# Variants of a minibinder against an Atheliaceae stress-response A/B barrel domain-containing protein

Target, a stress-response A/B barrel domain-containing protein from Atheliaceae: MAIVHALIVKGKAEAIANPDLFASKVIAGFATVDIVKSVRAGYSINGAEQHKGYNFTLLLEFEDEAALKTYLEAPELKAKKAEFLDPLVEDIIIIDFKY

Starting minibinder: MSEKRRRLLEQLLAAIQNVAKDQSKANKRRVFELIVPLLNVFEEERVSPERFGKLIEVNRIMFGNVEHFTKGHLDRLIELVRELLN

Modelled complex:
Amino acid sequence: MAIVHALIVKGKAEAIANPDLFASKVIAGFATVDIVKSVRAGYSINGAEQHKGYNFTLLLEFEDEAALKTYLEAPELKAKKAEFLDPLVEDIIIIDFKY
Amino acid sequence: MSEKRRRLLEQLLAAIQNVAKDQSKANKRRVFELIVPLLNVFEEERVSPERFGKLIEVNRIMFGNVEHFTKGHLDRLIELVRELLN
């Protein structure tokens, strides 16, 4: 069983202009977090009618809910979001789920 | 290339060589810690798209195979960074 912390992101124009660079920075930045089991990120391949401008997704995978709670309470989370997401992000929808 | 870029690339090569000796989580983490400042330096120095693509490929190989790197993965990583140092 795995826990996914999904950040569904409405990016600013600058993020859209160089998508490979921004995805690479996000992946590398969040891959250094010890408690995160896996990181995936990417831009939508579908149109704005469906994604409503939320065209970039970051998926952080955790071993269990305790690991997610530890991550959410870590000061490192604020630093990562400020460095890699906040400058390029207009809005975020967060969904946590099991699979 | 700038001295900062060369130094970071030399550190990246050394970090990848350490992963080739021992695929510990700490050694893999060190590689990711170097990729971020290199991406920033490449952007700031307006490095060519061809060379930028090589650094992006390094990141992709590292992330896509984090559980275990084959000899082929490690050889390709070393090749890419050596090309970036040239």

All structures were computed models of the binder with its target, and all binding outcomes were predicted from them rather than measured.

## Leu39 to Ala

The starting design served as the first template, the sequence on which edits were made. Its Leu39, in helix 2, lay against target Leu21, Ser24 and Lys25. With the template as the baseline, Leu39 to Ala lowered predicted affinity. The variant could not be placed reliably on the target, perhaps because a methyl group was too short to cover this stretch of helix. Leu39 was kept.

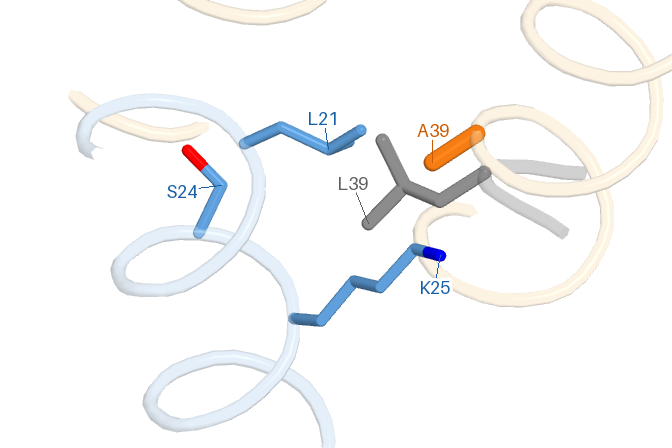
Binder Leu39 to Ala, with the old side chain in gray, the new one in orange, and target Leu21, Ser24 and Lys25 in blue. Dashes in these pictures mark polar contacts in a single prediction; the text goes by what most predictions agree on, which may be fewer bonds.

## Lys25 to Thr and Ile56 to Leu

The binder's own Lys25, in helix 2, touched target Asp34 and hydrogen-bonded to its backbone, while Ile56, in helix 3, rested on target Asp20. Changing them to Thr and Leu weakened predicted binding, and neither edit was retained. No dependable complex emerged. Threonine may have lacked lysine's reach, or leucine may have fitted differently, but the effects could not be separated.

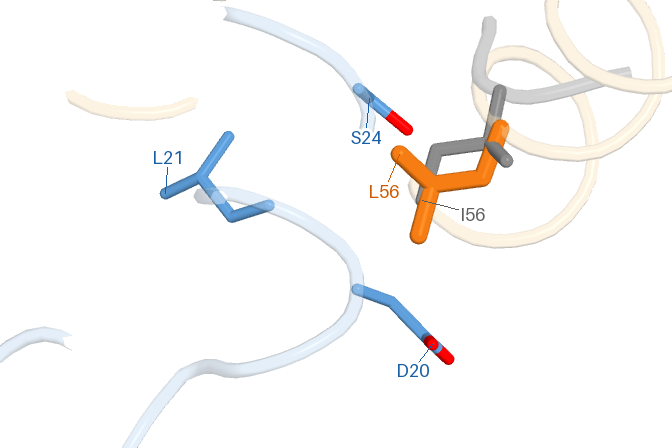
Binder Ile56 to Leu, with target Asp20, Leu21 and Ser24.

## Phe32 to Tyr and Glu43 to Arg

In binder helix 2, Phe32 covered target Ala28 and Ala31, and Glu43 touched target Leu21 and formed a salt bridge with target Lys25. The paired edits amounted to a roughly neutral change in the prediction, so the template stood.

Tyr32 contacted target Ala31, Arg43 grazed target Asn18 and Leu21, and binder Asn59 gained packing and a hydrogen bond with target Ser24. The salt bridge appeared dispensable in this combination, although gains and losses may have cancelled.

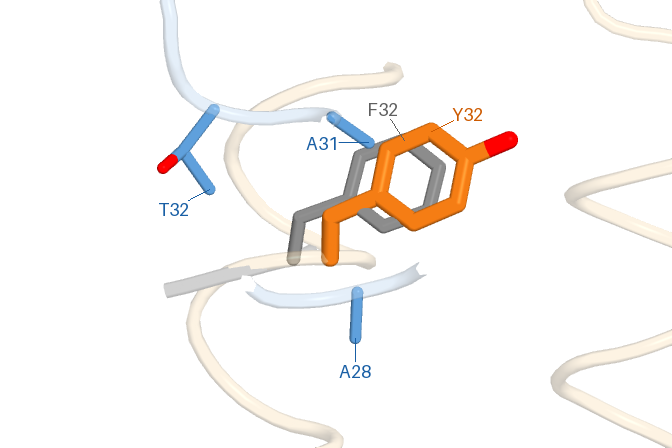
Binder Phe32 to Tyr, with target Ala28, Ala31 and Thr32.

## Ile35 to Trp

Ile35, in binder helix 2, sat against target Ala28. The Trp variant was predicted to lose affinity and was set aside. Its binding geometry was uncertain, but an indole ring was plausibly too large where the helices approached closely.

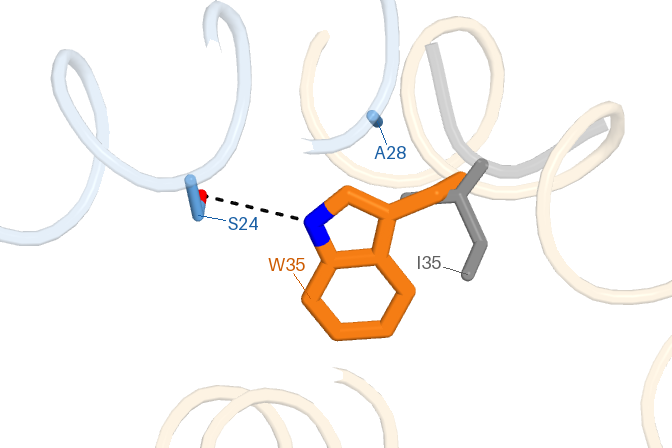
Binder Ile35 to Trp, with target Ser24 and Ala28.

## Ile56 to Asn

Binder Ile56, which touched target Asp20, was next edited alone. The Asn variant was a weaker predicted binder than the template, which kept Ile56. Modelling gave no trustworthy arrangement. Asparagine probably sacrificed nonpolar packing, and the earlier Leu variant left open whether isoleucine's shape also mattered.

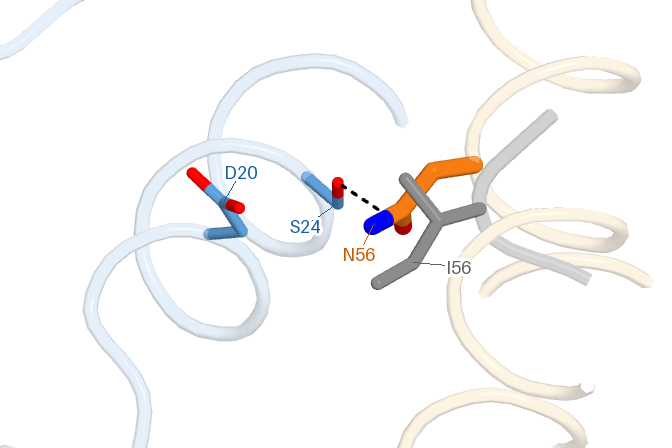
Binder Ile56 to Asn, with target Asp20 and Ser24.

## Glu43 to Ala

This edit removed the binder side chain that lay on target Leu21 and paired with target Lys25. Relative to the template, Glu43 to Ala reduced computed affinity and was not adopted. New contacts could not be assigned with confidence. Since Arg had been tolerated alongside Tyr32, the loss of a long, polar side chain may have mattered more than the loss of negative charge.

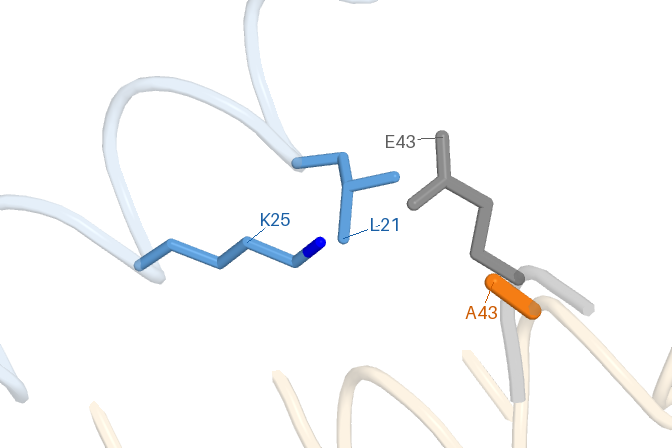
Binder Glu43 to Ala, with target Leu21 and Lys25.

## Glu43 to Phe

An aromatic ring replaced the same binder glutamate beside target Leu21 and Lys25. The effect was a drop in predicted affinity, and Glu43 stayed. No convincing placement was found. Bulk alone seemed insufficient at a position that had accepted flexible side chains with charged tips.

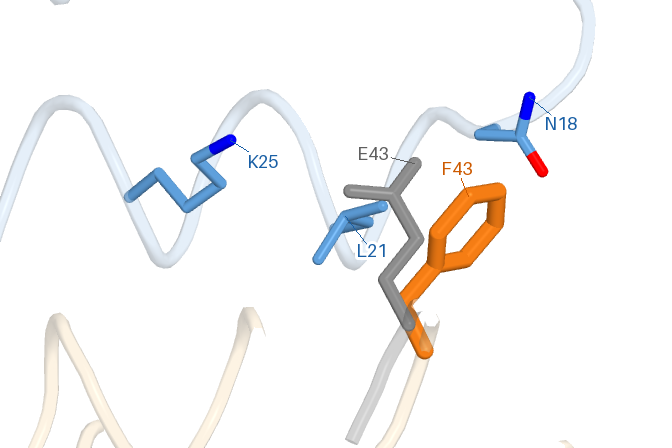
Binder Glu43 to Phe, with target Asn18, Leu21 and Lys25.

## Phe52 to Tyr

Phe52, in binder helix 3, leaned on target Leu21. Its conversion to Tyr was a predicted setback and left the template unchanged. The complex was too uncertain to inspect, but the added hydroxyl may have brought unwanted size or polarity next to the nonpolar leucine.

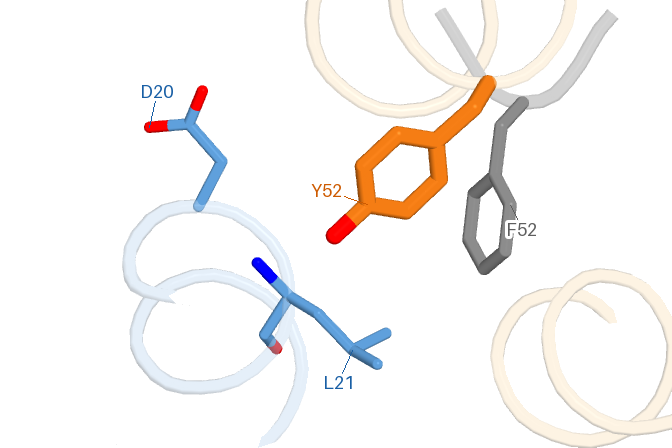
Binder Phe52 to Tyr, with target Asp20 and Leu21.

## Arg29 to Glu

Arg29, in binder helix 2, lay along target Thr32, hydrogen-bonded to its backbone and formed a salt bridge with target Asp34. The Glu variant was expected to lose affinity and was dropped. It had no well-defined binding mode. Charge reversal probably turned the attraction to Asp34 into repulsion and removed a hydrogen-bond donor.

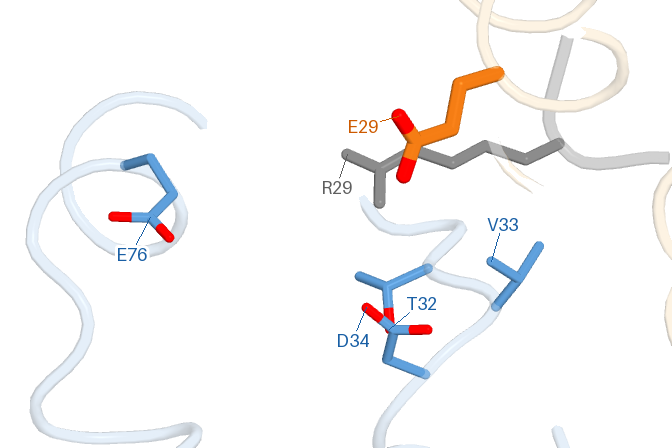
Binder Arg29 to Glu, with target Thr32, Val33, Asp34 and Glu76.

## Phe63 to Ala

Phe63, in binder helix 3, contacted target Ile27 and the target strand residues Val39 and Arg40. The Ala variant was a stronger predicted binder than the template and replaced it.

Ala63 still touched target Val39, and their backbones now shared a hydrogen bond. The backbone of binder Gly64 also hydrogen-bonded to target Arg40. Removing the ring apparently let the end of the helix approach the strand.

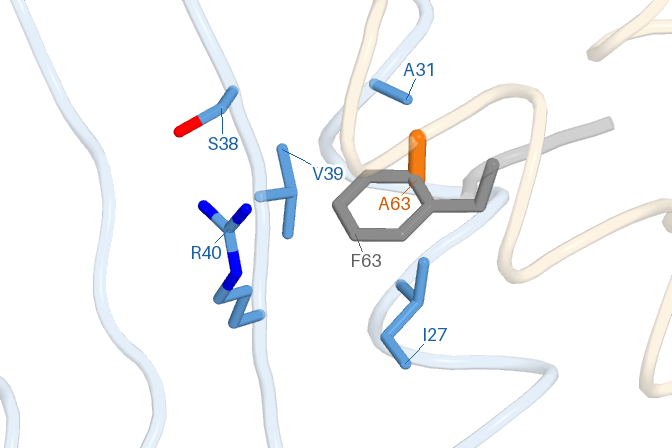
Binder Phe63 to Ala, with target Ile27, Ala31, Ser38, Val39 and Arg40.

## Ala63 to Ile

Binder Ala63, which touched and hydrogen-bonded to target Val39, was enlarged to Ile. Against the new template, the edit lowered modelled affinity and was discarded.

Ile63 reached target Ile27 and Val39 but lacked the backbone hydrogen bond. Binder Gly64 lost its bond to target Arg40, and binder Glu67 lost a salt bridge with target Lys37. The branched side chain likely held the binder away from the strand.

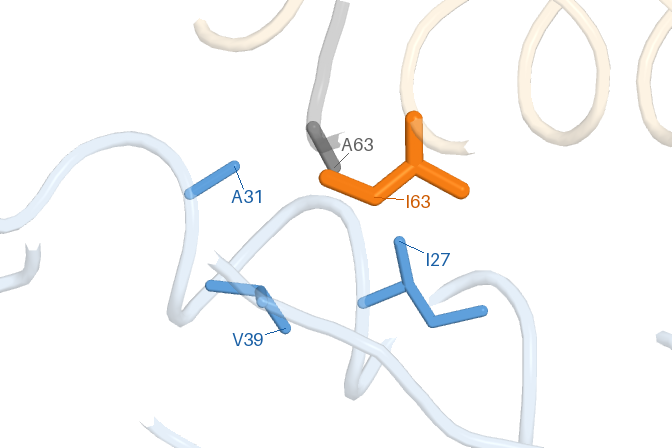
Binder Ala63 to Ile, with target Ile27, Ala31 and Val39.

## Ala63 to Ser and His73 to Asn

Binder Ala63 adjoined target Val39, whereas His73, in binder helix 4, had no persistent target contact. Together, the edits to Ser and Asn raised predicted affinity, and both entered the template.

Ser63 only brushed target Ile27 and Val39, and Asn73 made no lasting contact. Binder Glu33 gained packing against target Thr32, while the links from binder Gly64 to target Arg40 and from binder Glu67 to target Lys37 disappeared. These contacts did not readily explain the gain, and neither edit could be credited alone.

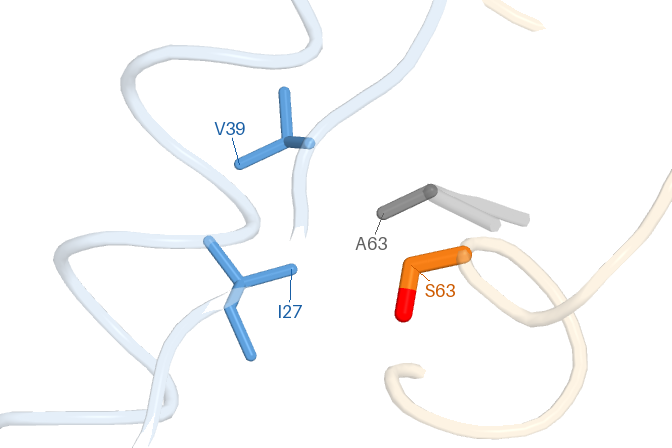
Binder Ala63 to Ser, with target Ile27 and Val39.

## Phe52 to Leu

Binder Phe52 still rested on target Leu21. Replacing it with Leu was a predicted improvement and was carried forward. Leu52 made only glancing contact with target Asn18 and Leu21, so added packing did not account for the result. Taken with the Tyr variant, this suggested that a smaller nonpolar residue fitted more easily.

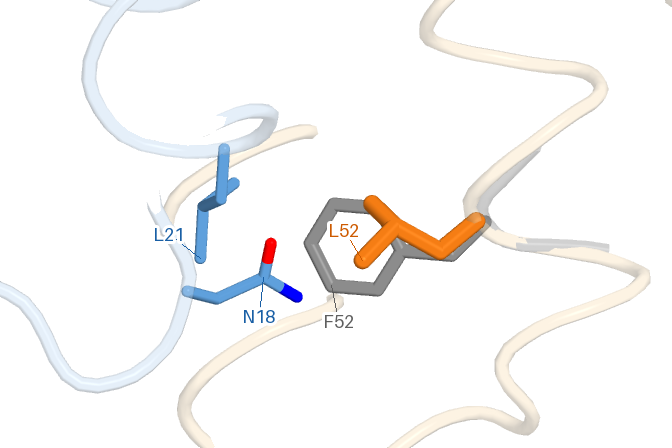
Binder Phe52 to Leu, with target Asn18 and Leu21.

## Gly64 to Asp

In this template Gly64, near the end of binder helix 3, had no consistent target contact. The Asp variant was predicted to gain affinity and became the template.

Asp64 lightly touched target Arg40. Binder Glu67 regained its salt bridge with target Lys37, although it also came near the like-charged target Glu61. An added negative charge plausibly suited the basic residues of this strand.

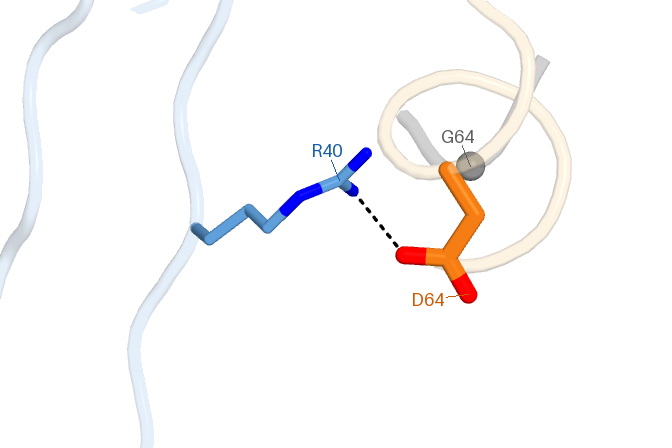
Binder Gly64 to Asp, with target Arg40.

## Asn59 to Ser

Asn59, in binder helix 3, hydrogen-bonded to the backbone of target Ser24. The Ser variant was computed to be a weaker binder than the template and was not kept. Ser59 skimmed target Ser24 and Ile27 without that bond, presumably because it was too short.

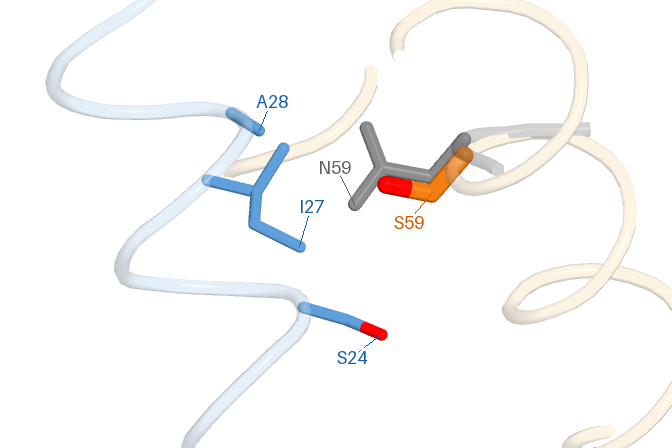
Binder Asn59 to Ser, with target Ser24, Ile27 and Ala28.

## Arg29 to Pro and Asn59 to Leu

Binder Arg29 lay against target Thr32 and Asp34, forming a salt bridge with the latter, and binder Asn59 bonded to the target Ser24 backbone. Compared with the template, the two edits sharply lowered predicted affinity, and both were rejected.

Pro29 scarcely reached target Thr32 and Asp34. Leu59 contacted target Ser24, Ile27 and Ala28 without the hydrogen bond. Binder Lys25 lost its hold on target Asp34, and binder Phe32 traded target Ala28 for Thr32. Lost polar bonds and helix distortion by proline may both have contributed, in unknown shares.

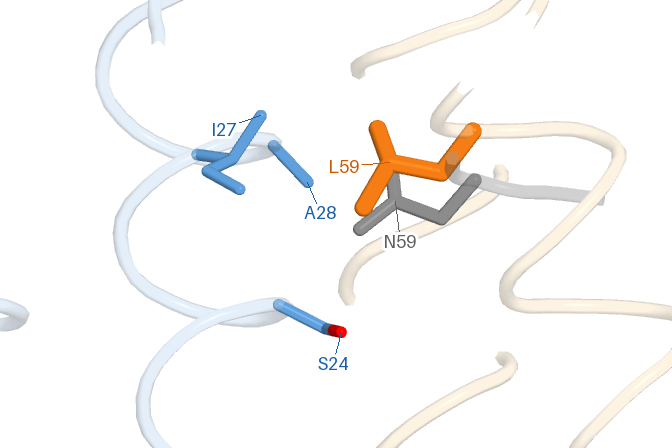
Binder Asn59 to Leu, with target Ser24, Ile27 and Ala28.

## Ser63 to Trp

Binder Ser63 made faint contact with target Ile27, Val39 and Arg40. Changing it to Trp caused a large fall in predicted affinity, so Ser63 remained.

Trp63 spread over target Ile27, Ala31, Ser38 and Val39 and hydrogen-bonded to the Val39 backbone. However, binder Lys25 lost its hydrogen bond to target Asp34, and binder Glu33 and Val66 came away from target Thr32 and Ser38, respectively. The bulky ring seemingly made its local contacts at the expense of the wider fit.

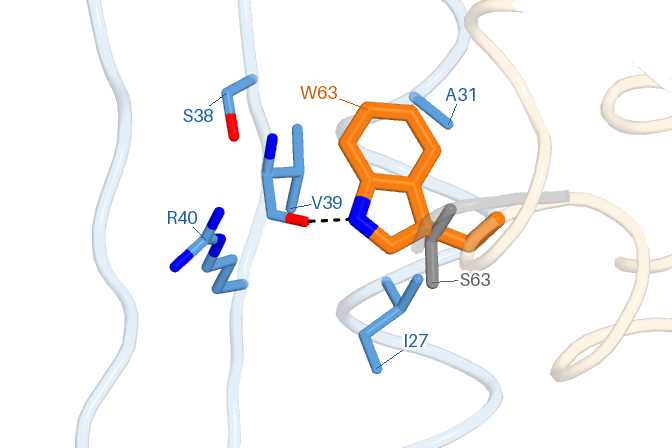
Binder Ser63 to Trp, with target Ile27, Ala31, Ser38, Val39 and Arg40.

## Phe52 to Leu, Phe63 to Ser, Gly64 to Asp and His73 to Asn combined

The best design was the template established by Gly64 to Asp, which differed from the start by these four edits. It was predicted to bind far better than the starting design, and its interface was modelled with confidence.

Final sequence: MSEKRRRLLEQLLAAIQNVAKDQSKANKRRVFELIVPLLNVFEEERVSPERLGKLIEVNRIMSDNVEHFTKGNLDRLIELVRELLN

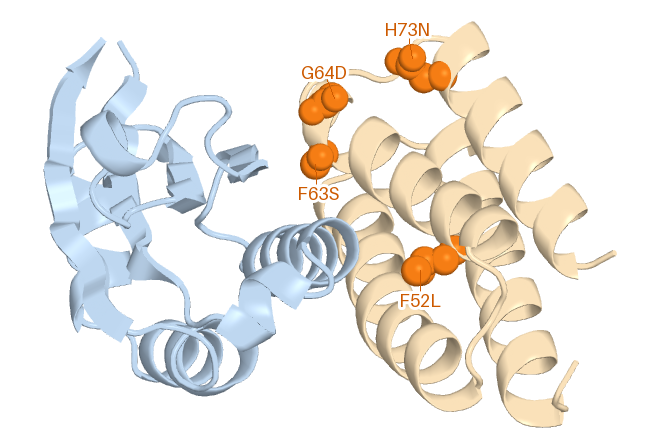
The final complex, with the target in pale blue, the binder in pale orange and the side chains that differ from the start as orange spheres.

The predictions favored a nonpolar face on binder helix 2, formed by Phe32, Ile35, Val36 and Leu39, against the target helix from Leu21 to Ala31 and nearby Phe84. Polar residues flanked it. At one end, binder Lys25 and Arg29 engaged target Asp34, and binder Glu33 touched target Thr32. At the other, binder Asn40 and Glu43 engaged target Lys25, with a long, charged side chain preferred at position 43.

On binder helix 3, the predictions favored medium-sized aliphatic residues at 52 and 56, a hydrogen-bonding Asn at 59, a small residue at 63 and Asp at 64 near target Arg40. In the following loop, Val66 and Glu67 met target Ser38 and Lys37. The models disfavored bulk at binder positions 35 and 63, shortening at 39, 43 or 59, Phe at 43, Tyr at 52, Asn at 56 and negative charge at 29. Beside the target strand, leaving room for the binder to settle appeared to matter more than adding side-chain contact.